# Reading the interface between a minibinder and a metallophosphoesterase

The starting design is a 66-residue minibinder that lays its first two strands alongside strands of its target, an Enterobacter metallophosphoesterase (the sequence here may be a single domain of it). Backbone hydrogen bonds join the strands, with hydrophobic side chains packed around them. Every structure and ranking here is a prediction from a modeled interface, not a measurement.

Target sequence: MYQKIEGEHWRHVWVVSDIHGCYQWLMDELKRRHFNHAADLLISVGDIIDRGPDSVKCLQLMQEKWFYAVRGNHEQMALDALENNDFSLWSINGGNWFTEITVAQQKQAKDLL

Starting binder: SNRFIMELDVPPGSTIPIYTVVVDGIKYVIIEVLEPGVKKEDAKVEYVIIDLGDKRKLKIISFKPQ

Modelled complex:
Amino acid sequence: MYQKIEGEHWRHVWVVSDIHGCYQWLMDELKRRHFNHAADLLISVGDIIDRGPDSVKCLQLMQEKWFYAVRGNHEQMALDALENNDFSLWSINGGNWFTEITVAQQKQAKDLL
Amino acid sequence: SNRFIMELDVPPGSTIPIYTVVVDGIKYVIIEVLEPGVKKEDAKVEYVIIDLGDKRKLKIISFKPQ
Repeated sequence: MYQKIEGEHWRHVWVVSDIHGCYQWLMDELKRRHFNHAADLLISVGDIIDRGPDSVKCLQLMQEKWFYAVRGNHEQMALDALENNDFSLWSINGGNWFTEITVAQQKQAKDLL
Repeated sequence: SNRFIMELDVPPGSTIPIYTVVVDGIKYVIIEVLEPGVKKEDAKVEYVIIDLGDKRKLKIISFKPQ
């Protein structure tokens, strides 16, 4: 709901809209803008998973110091499904990828959510 | 697709409060930029991003009062 980034020395700060699993698109766009992974910050407005082809790779961005994401509706649906063990709403909204990945990847995805 | 990337104007040492509000069923992501030495009560909303769910009308509203 409320988050505050304490930034001291960022070269450039960027905002990205819904990624929805489009990891390669994001990497291509950052490359075109000469994004510096050591000095720049990317702020995501949430909805980084579901629908597109690479939700796991997009979640793995949460481990990077240059990437910050607000929790979107799709991340909330995932968390609710995991907490309640009820995947019906998430599945019809593009969350079926979670059942199609390995158990190890499922564990990592849970930790990154 | 309404996907975008944009650069923010963030002076060095700024803080960036990020939060969401829902007004009349519409979710807004608010991004503020607080320069060093500026009190929160004097802060101005710099960027508002509107996510309208599955029907996606994405609007970017920038507030830079004179």

## The opening loop and the neighboring strands

The first mutant combines Phe4Tyr, in the binder's opening loop, with Ile16Phe, in strand 2, and ranks far better than the start. Tyr4 keeps the same backbone hydrogen bonds and packing with target Ser17. Where Ile16 rests against target Val13, the larger Phe16 also reaches target Ile5, Gly7, Leu41 and Ile43. It is tempting to credit that ring, but this mutant cannot separate the two mutations. Both enter the parent sequence, the best design so far, from which the next mutant is made.

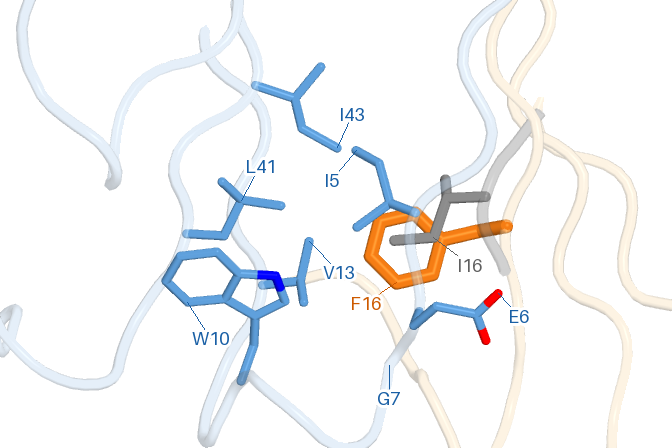
Ile16Phe, with the old side chain in gray, the new one in orange, and target residues including Ile5, Val13, Leu41 and Ile43 in blue. These views use one predicted model apiece and draw its polar contacts as dashes; the text follows the consensus of the predictions, so the two can differ.

Asn2Phe in the opening loop and Lys27Arg in strand 3 together rank far worse. Position 2 loses its backbone hydrogen bond to target Ser17 and now only grazes it, while position 27 moves its hydrogen bond from the backbone of target Arg71 to that of Val45. Either disturbance could be responsible, and neither mutation is kept.

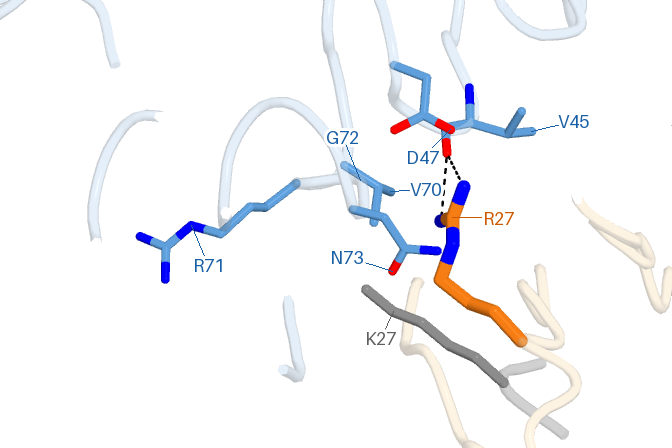
Lys27Arg near target Val45, Asp47, Arg71 and Asn73.

Pairing Thr15Ile with Ile18Leu, both in strand 2, also ranks far worse. In the parent sequence, Thr15 lies against target Lys4, and Ile18 bonds to the backbone of target Gln3 while nestling among target Ile5, Ile43 and Tyr68. The mutant cannot be placed reliably on the target, so there are no new contacts to explain the drop.

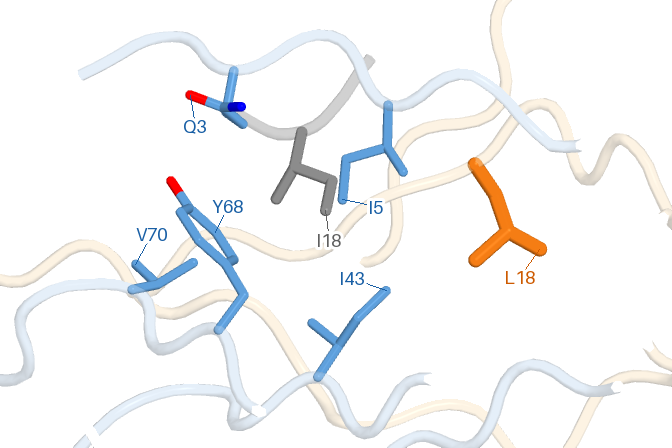
Ile18Leu, laid onto the parent's pose, beside target Gln3, Ile5, Ile43 and Tyr68.

Ile31Val, in strand 3, ranks worse. Isoleucine lightly brushes target Val15 and Ile43, whereas valine, one carbon smaller, brushes only Ile43. Binder Ile18 also loses its contact with target Tyr68. Looser hydrophobic packing seems to outweigh a new hydrogen bond from binder Lys27 to target Asn73, and Ile31 stays.

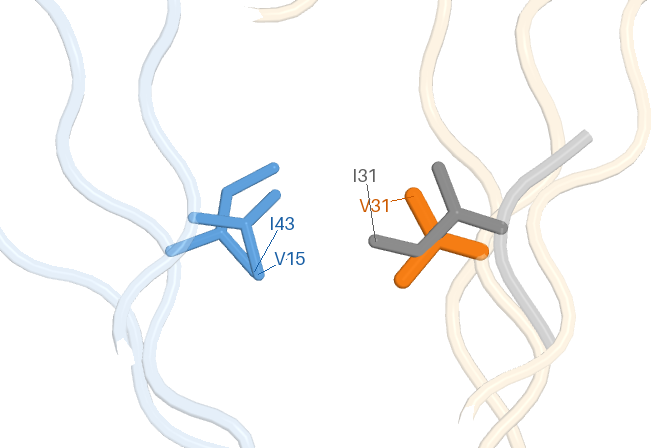
Ile31Val facing target Val15 and Ile43.

## Strand 2 and the binder's loops

Phe16Ile restores the original residue in strand 2 and ranks better, becoming the parent sequence. The backbone bond to target Ile5 remains, but side-chain packing shrinks back to target Val13. Elsewhere, binder Ile31 settles against target Val15, and binder Arg3 gains a hydrogen bond to the backbone of target Ile19. Perhaps the smaller side chain lets the rest of the binder sit more comfortably. This design differs from the start only by Phe4Tyr, so the first gain traces to the tyrosine, although its contacts do not show why.

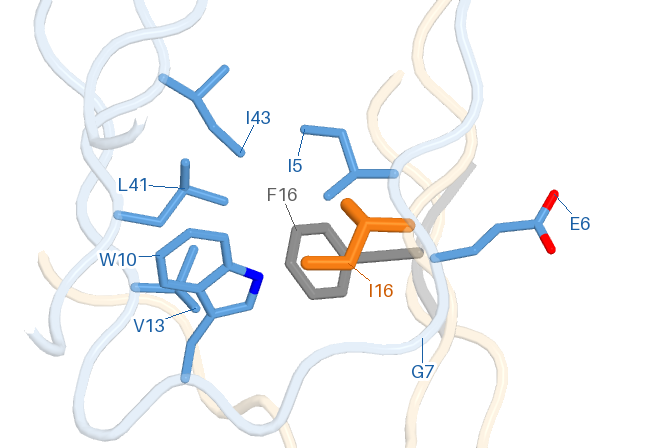
Phe16Ile among target Ile5, Val13, Leu41 and Ile43.

With Gly13Asn, in the loop before strand 2, the ranking is essentially unchanged. Asparagine turns a glancing contact with target His9 into a hydrogen bond. Such a bond may gain little over bonding with water, and the parent sequence keeps its glycine.

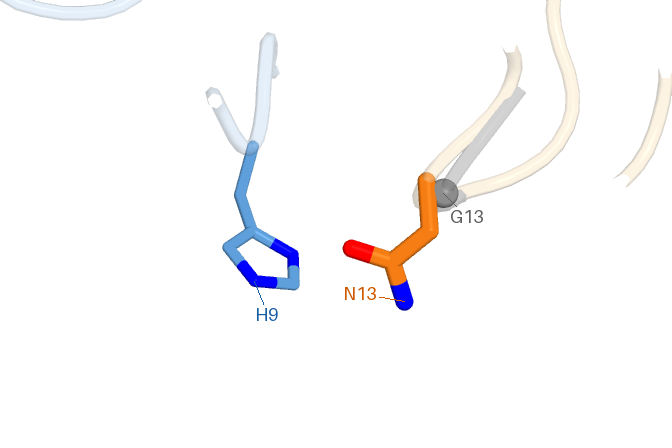
Gly13Asn next to target His9.

The next mutant carries Phe4's original ring back in through Tyr4Phe, adds Ile18Leu and Lys55Asn, and ranks better. Position 4 holds target Ser17 as before, and loop position 55 has no lasting target contact in either form. Leu18 keeps the backbone bond to target Gln3 and the packing with Ile43, but trades target Ile5 and Tyr68 for Gln3 and Val70. Binder Thr20 also meets Val70, while losing its backbone bond to target Met1.

Leucine's different branching may suit this hydrophobic patch, though no mutation is isolated here. Its earlier poor showing probably reflects Thr15Ile or the different parent. All three mutations are carried forward.

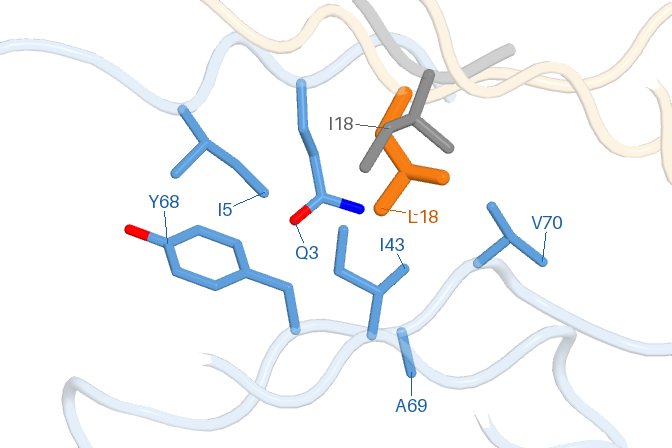
Ile18Leu with target Gln3, Ile5, Ile43, Tyr68 and Val70.

Met6Val in strand 1, with Thr15Tyr and Tyr19Phe in strand 2, ranks far worse. Val6 preserves the backbone bond to target Val15, and Phe19 still leans on target Tyr2. The bulky Tyr15, however, lies against target Glu6 instead of Lys4, and binder Thr20 and Val29 both lose touch with target Val70. Position 15 is a plausible suspect, but it has not changed alone.

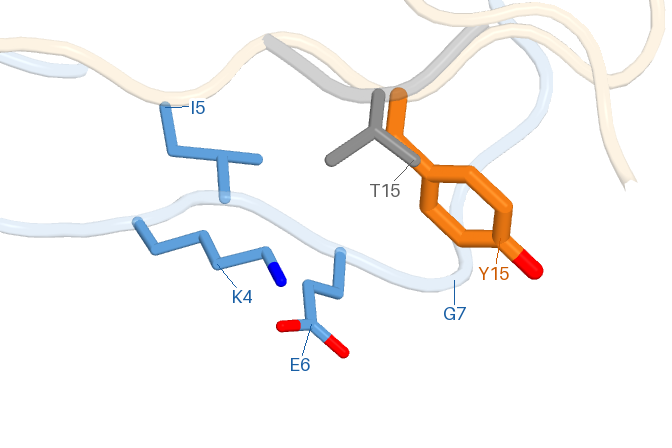
Thr15Tyr along the target stretch from Lys4 to Gly7.

## Around strand 1 and position 18

Two loop mutations flanking strand 1, Phe4Met and Val10Asn, rank far worse together. Met4 retains the backbone hydrogen bonds to target Ser17 but not the packing, and polar Asn10 gives up valine's hydrophobic contact with target Val13. The binder shifts, separating its Ile5 from target Trp14 and its Leu8 from target Val15. A change at either end could be unseating the strand between them.

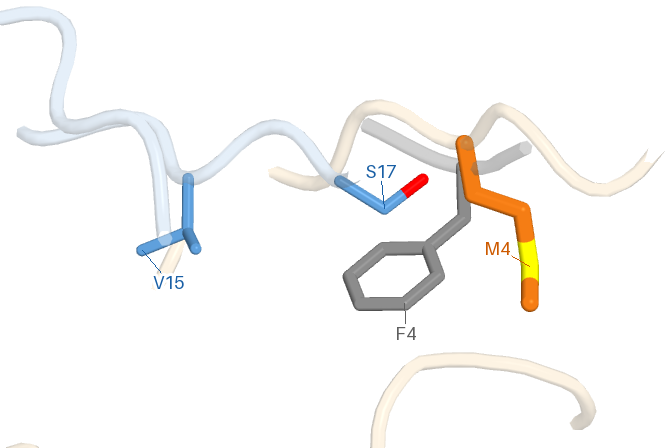
Phe4Met beside target Val15 and Ser17.

A mutant with Ile5Leu, Pro12Ser and Leu18His likewise ranks far worse. In the parent sequence, binder Ile5 reaches from strand 1 into a pocket formed by target Trp14, Val16, Trp25, Glu29 and Arg33. The mutant docks differently: Leu5 only skims target Val13 and Val15, loop residue Ser12 comes just within reach of target Asp18, and His18 has no stable contact. Altering two hydrophobic anchors at once may be more than the original arrangement can bear.

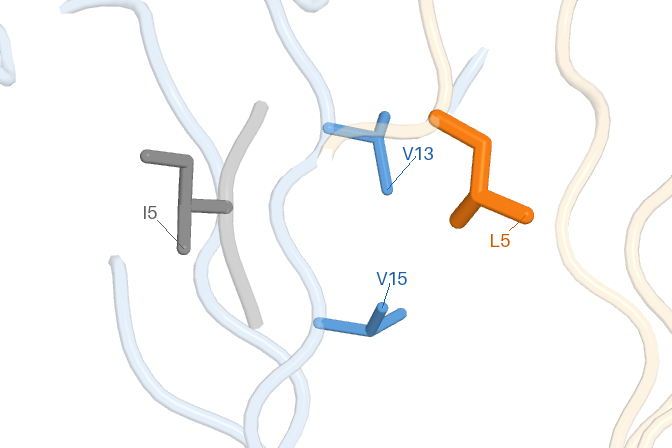
Ile5Leu near target Val13 and Val15, with the old binder laid onto the new pose.

Val10Pro plus Leu18Arg ranks far worse too. The binder again takes a different pose, with position 10 leaving target Val13 for target Trp25 and the stretch from Val16 to Ile19. Arg18 keeps none of leucine's contacts. A long, charged side chain probably fits poorly against target Ile43 and Val70, although proline's constraint on the loop could also contribute.

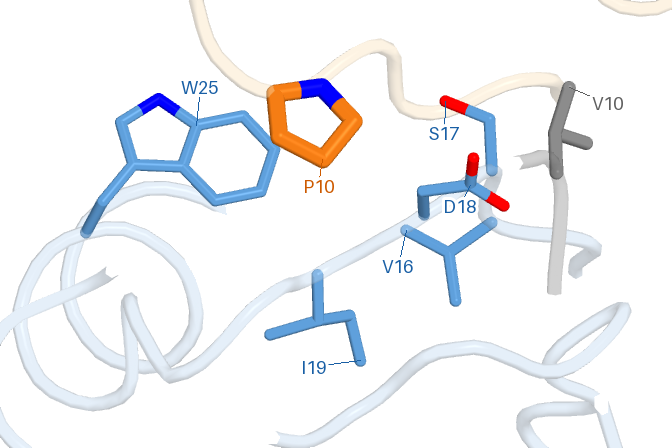
Val10Pro near target Val16, Ser17, Asp18, Ile19 and Trp25, with the old binder laid onto the new pose.

## Side chains across the binder's strands

Leu52Phe, in strand 4, ranks about level with the parent sequence. Both side chains rest on target Val45, suggesting that this spot accepts a larger hydrophobic group without rewarding it. Leucine stays.

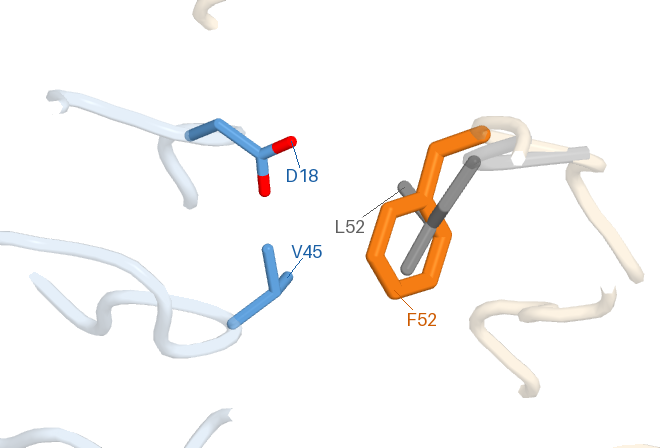
Leu52Phe by target Asp18 and Val45.

Combining Ile5Lys and Met6Thr in strand 1 with Thr20Gln in strand 2 gives a far worse ranking. In the parent sequence, these positions respectively fill the pocket by target Trp14 and Trp25, pair with the backbone of target Val15, and touch target Val70. No dependable pose emerges for the mutant. Putting lysine's charge into the isoleucine pocket could be costly, but that is an inference from chemistry alone.

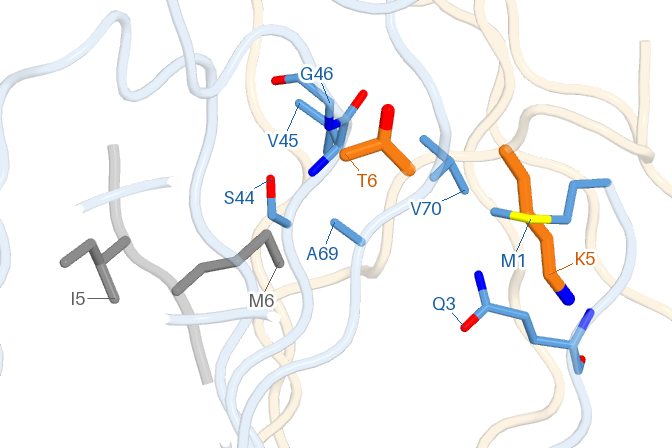
Ile5Lys and Met6Thr, laid onto the parent's pose, with target residues including Met1, Gln3, Val45 and Val70.

On its own, Phe4Met ranks about the same as the parent sequence and is not adopted. Methionine keeps both the hydrogen bonds and the packing with target Ser17. Those bonds use the binder's backbone, which may explain the tolerance. The earlier drop with Phe4Met and Val10Asn therefore points to Val10Asn, alone or in combination.

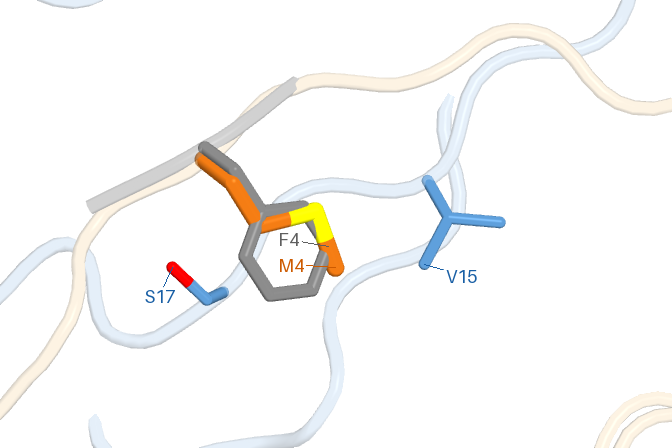
Phe4Met with target Val15 and Ser17.

Ile31Tyr, in strand 3, ranks far worse. Isoleucine sits against target Val15 and Ile43, while tyrosine ends up on target Val45 in a different binding pose. The large ring and its hydroxyl probably cannot fit the original space. Since valine also ranks worse in an earlier parent, this site appears sensitive to size in both directions.

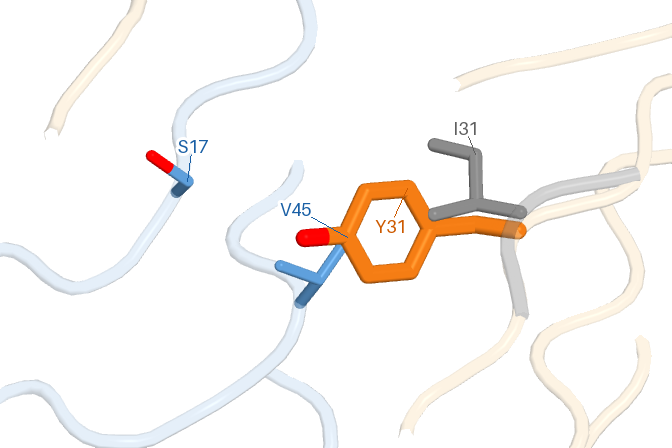
Ile31Tyr near target Ser17 and Val45, with the old binder laid onto the new pose.

Glu7Phe, in strand 1, leaves the ranking about where it is. Phenylalanine loses glutamate's hydrogen bond to target His12 but still lies against target His12 and Trp14. Either that bond matters little or aromatic packing makes up for it. Glu7 remains.

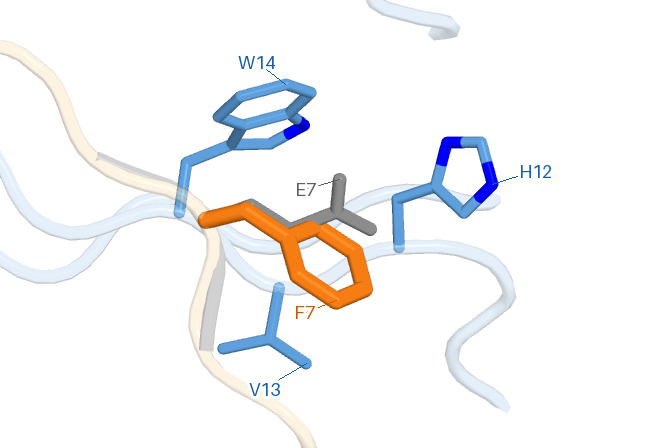
Glu7Phe alongside target His12, Val13 and Trp14.

## The whole interface

The best design overall is the mutant made by Tyr4Phe, Ile18Leu and Lys55Asn. It ranks far better than the start and has a confidently predicted interface. Because positions 4 and 16 have reverted, its only net mutations are Ile18Leu and Lys55Asn.

Final binder: SNRFIMELDVPPGSTIPLYTVVVDGIKYVIIEVLEPGVKKEDAKVEYVIIDLGDNRKLKIISFKPQ

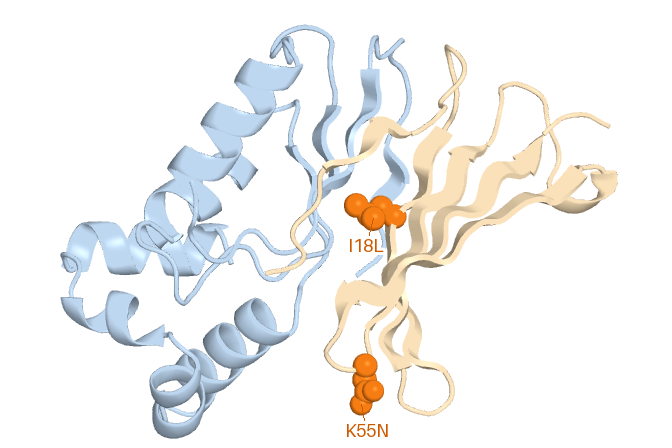
The final complex, with the target in pale blue, the binder in pale orange, and the side chains that differ from the start as orange spheres.

The predictions favor a binder that pairs backbone to backbone with two target segments: binder positions 4, 6 and 8 with target Ser17, Val15 and Val13, and binder positions 16 and 18 with target Ile5 and Gln3. Around that frame they favor medium-sized hydrophobic side chains. Binder Ile5 fills the pocket by target Trp14 and Trp25, binder Leu8 and Val10 cover target Val13, binder Leu18 meets target Ile43 and Val70, and binder Ile31 fits against target Val15 and Ile43. At position 16, isoleucine is preferred to phenylalanine. Binder Arg3 and Arg56 add polar contacts around target Asp18, though neither is tested by mutation.

There is some freedom in the binder: position 4 accepts phenylalanine, tyrosine or methionine, positions 7 and 52 accept phenylalanine, and position 13 accepts asparagine. The predictions argue most directly against shrinking or enlarging Ile31. With less certainty, because the mutations come in groups, they also discourage replacing Thr15 or putting polar or charged side chains at positions 5, 10 and 18.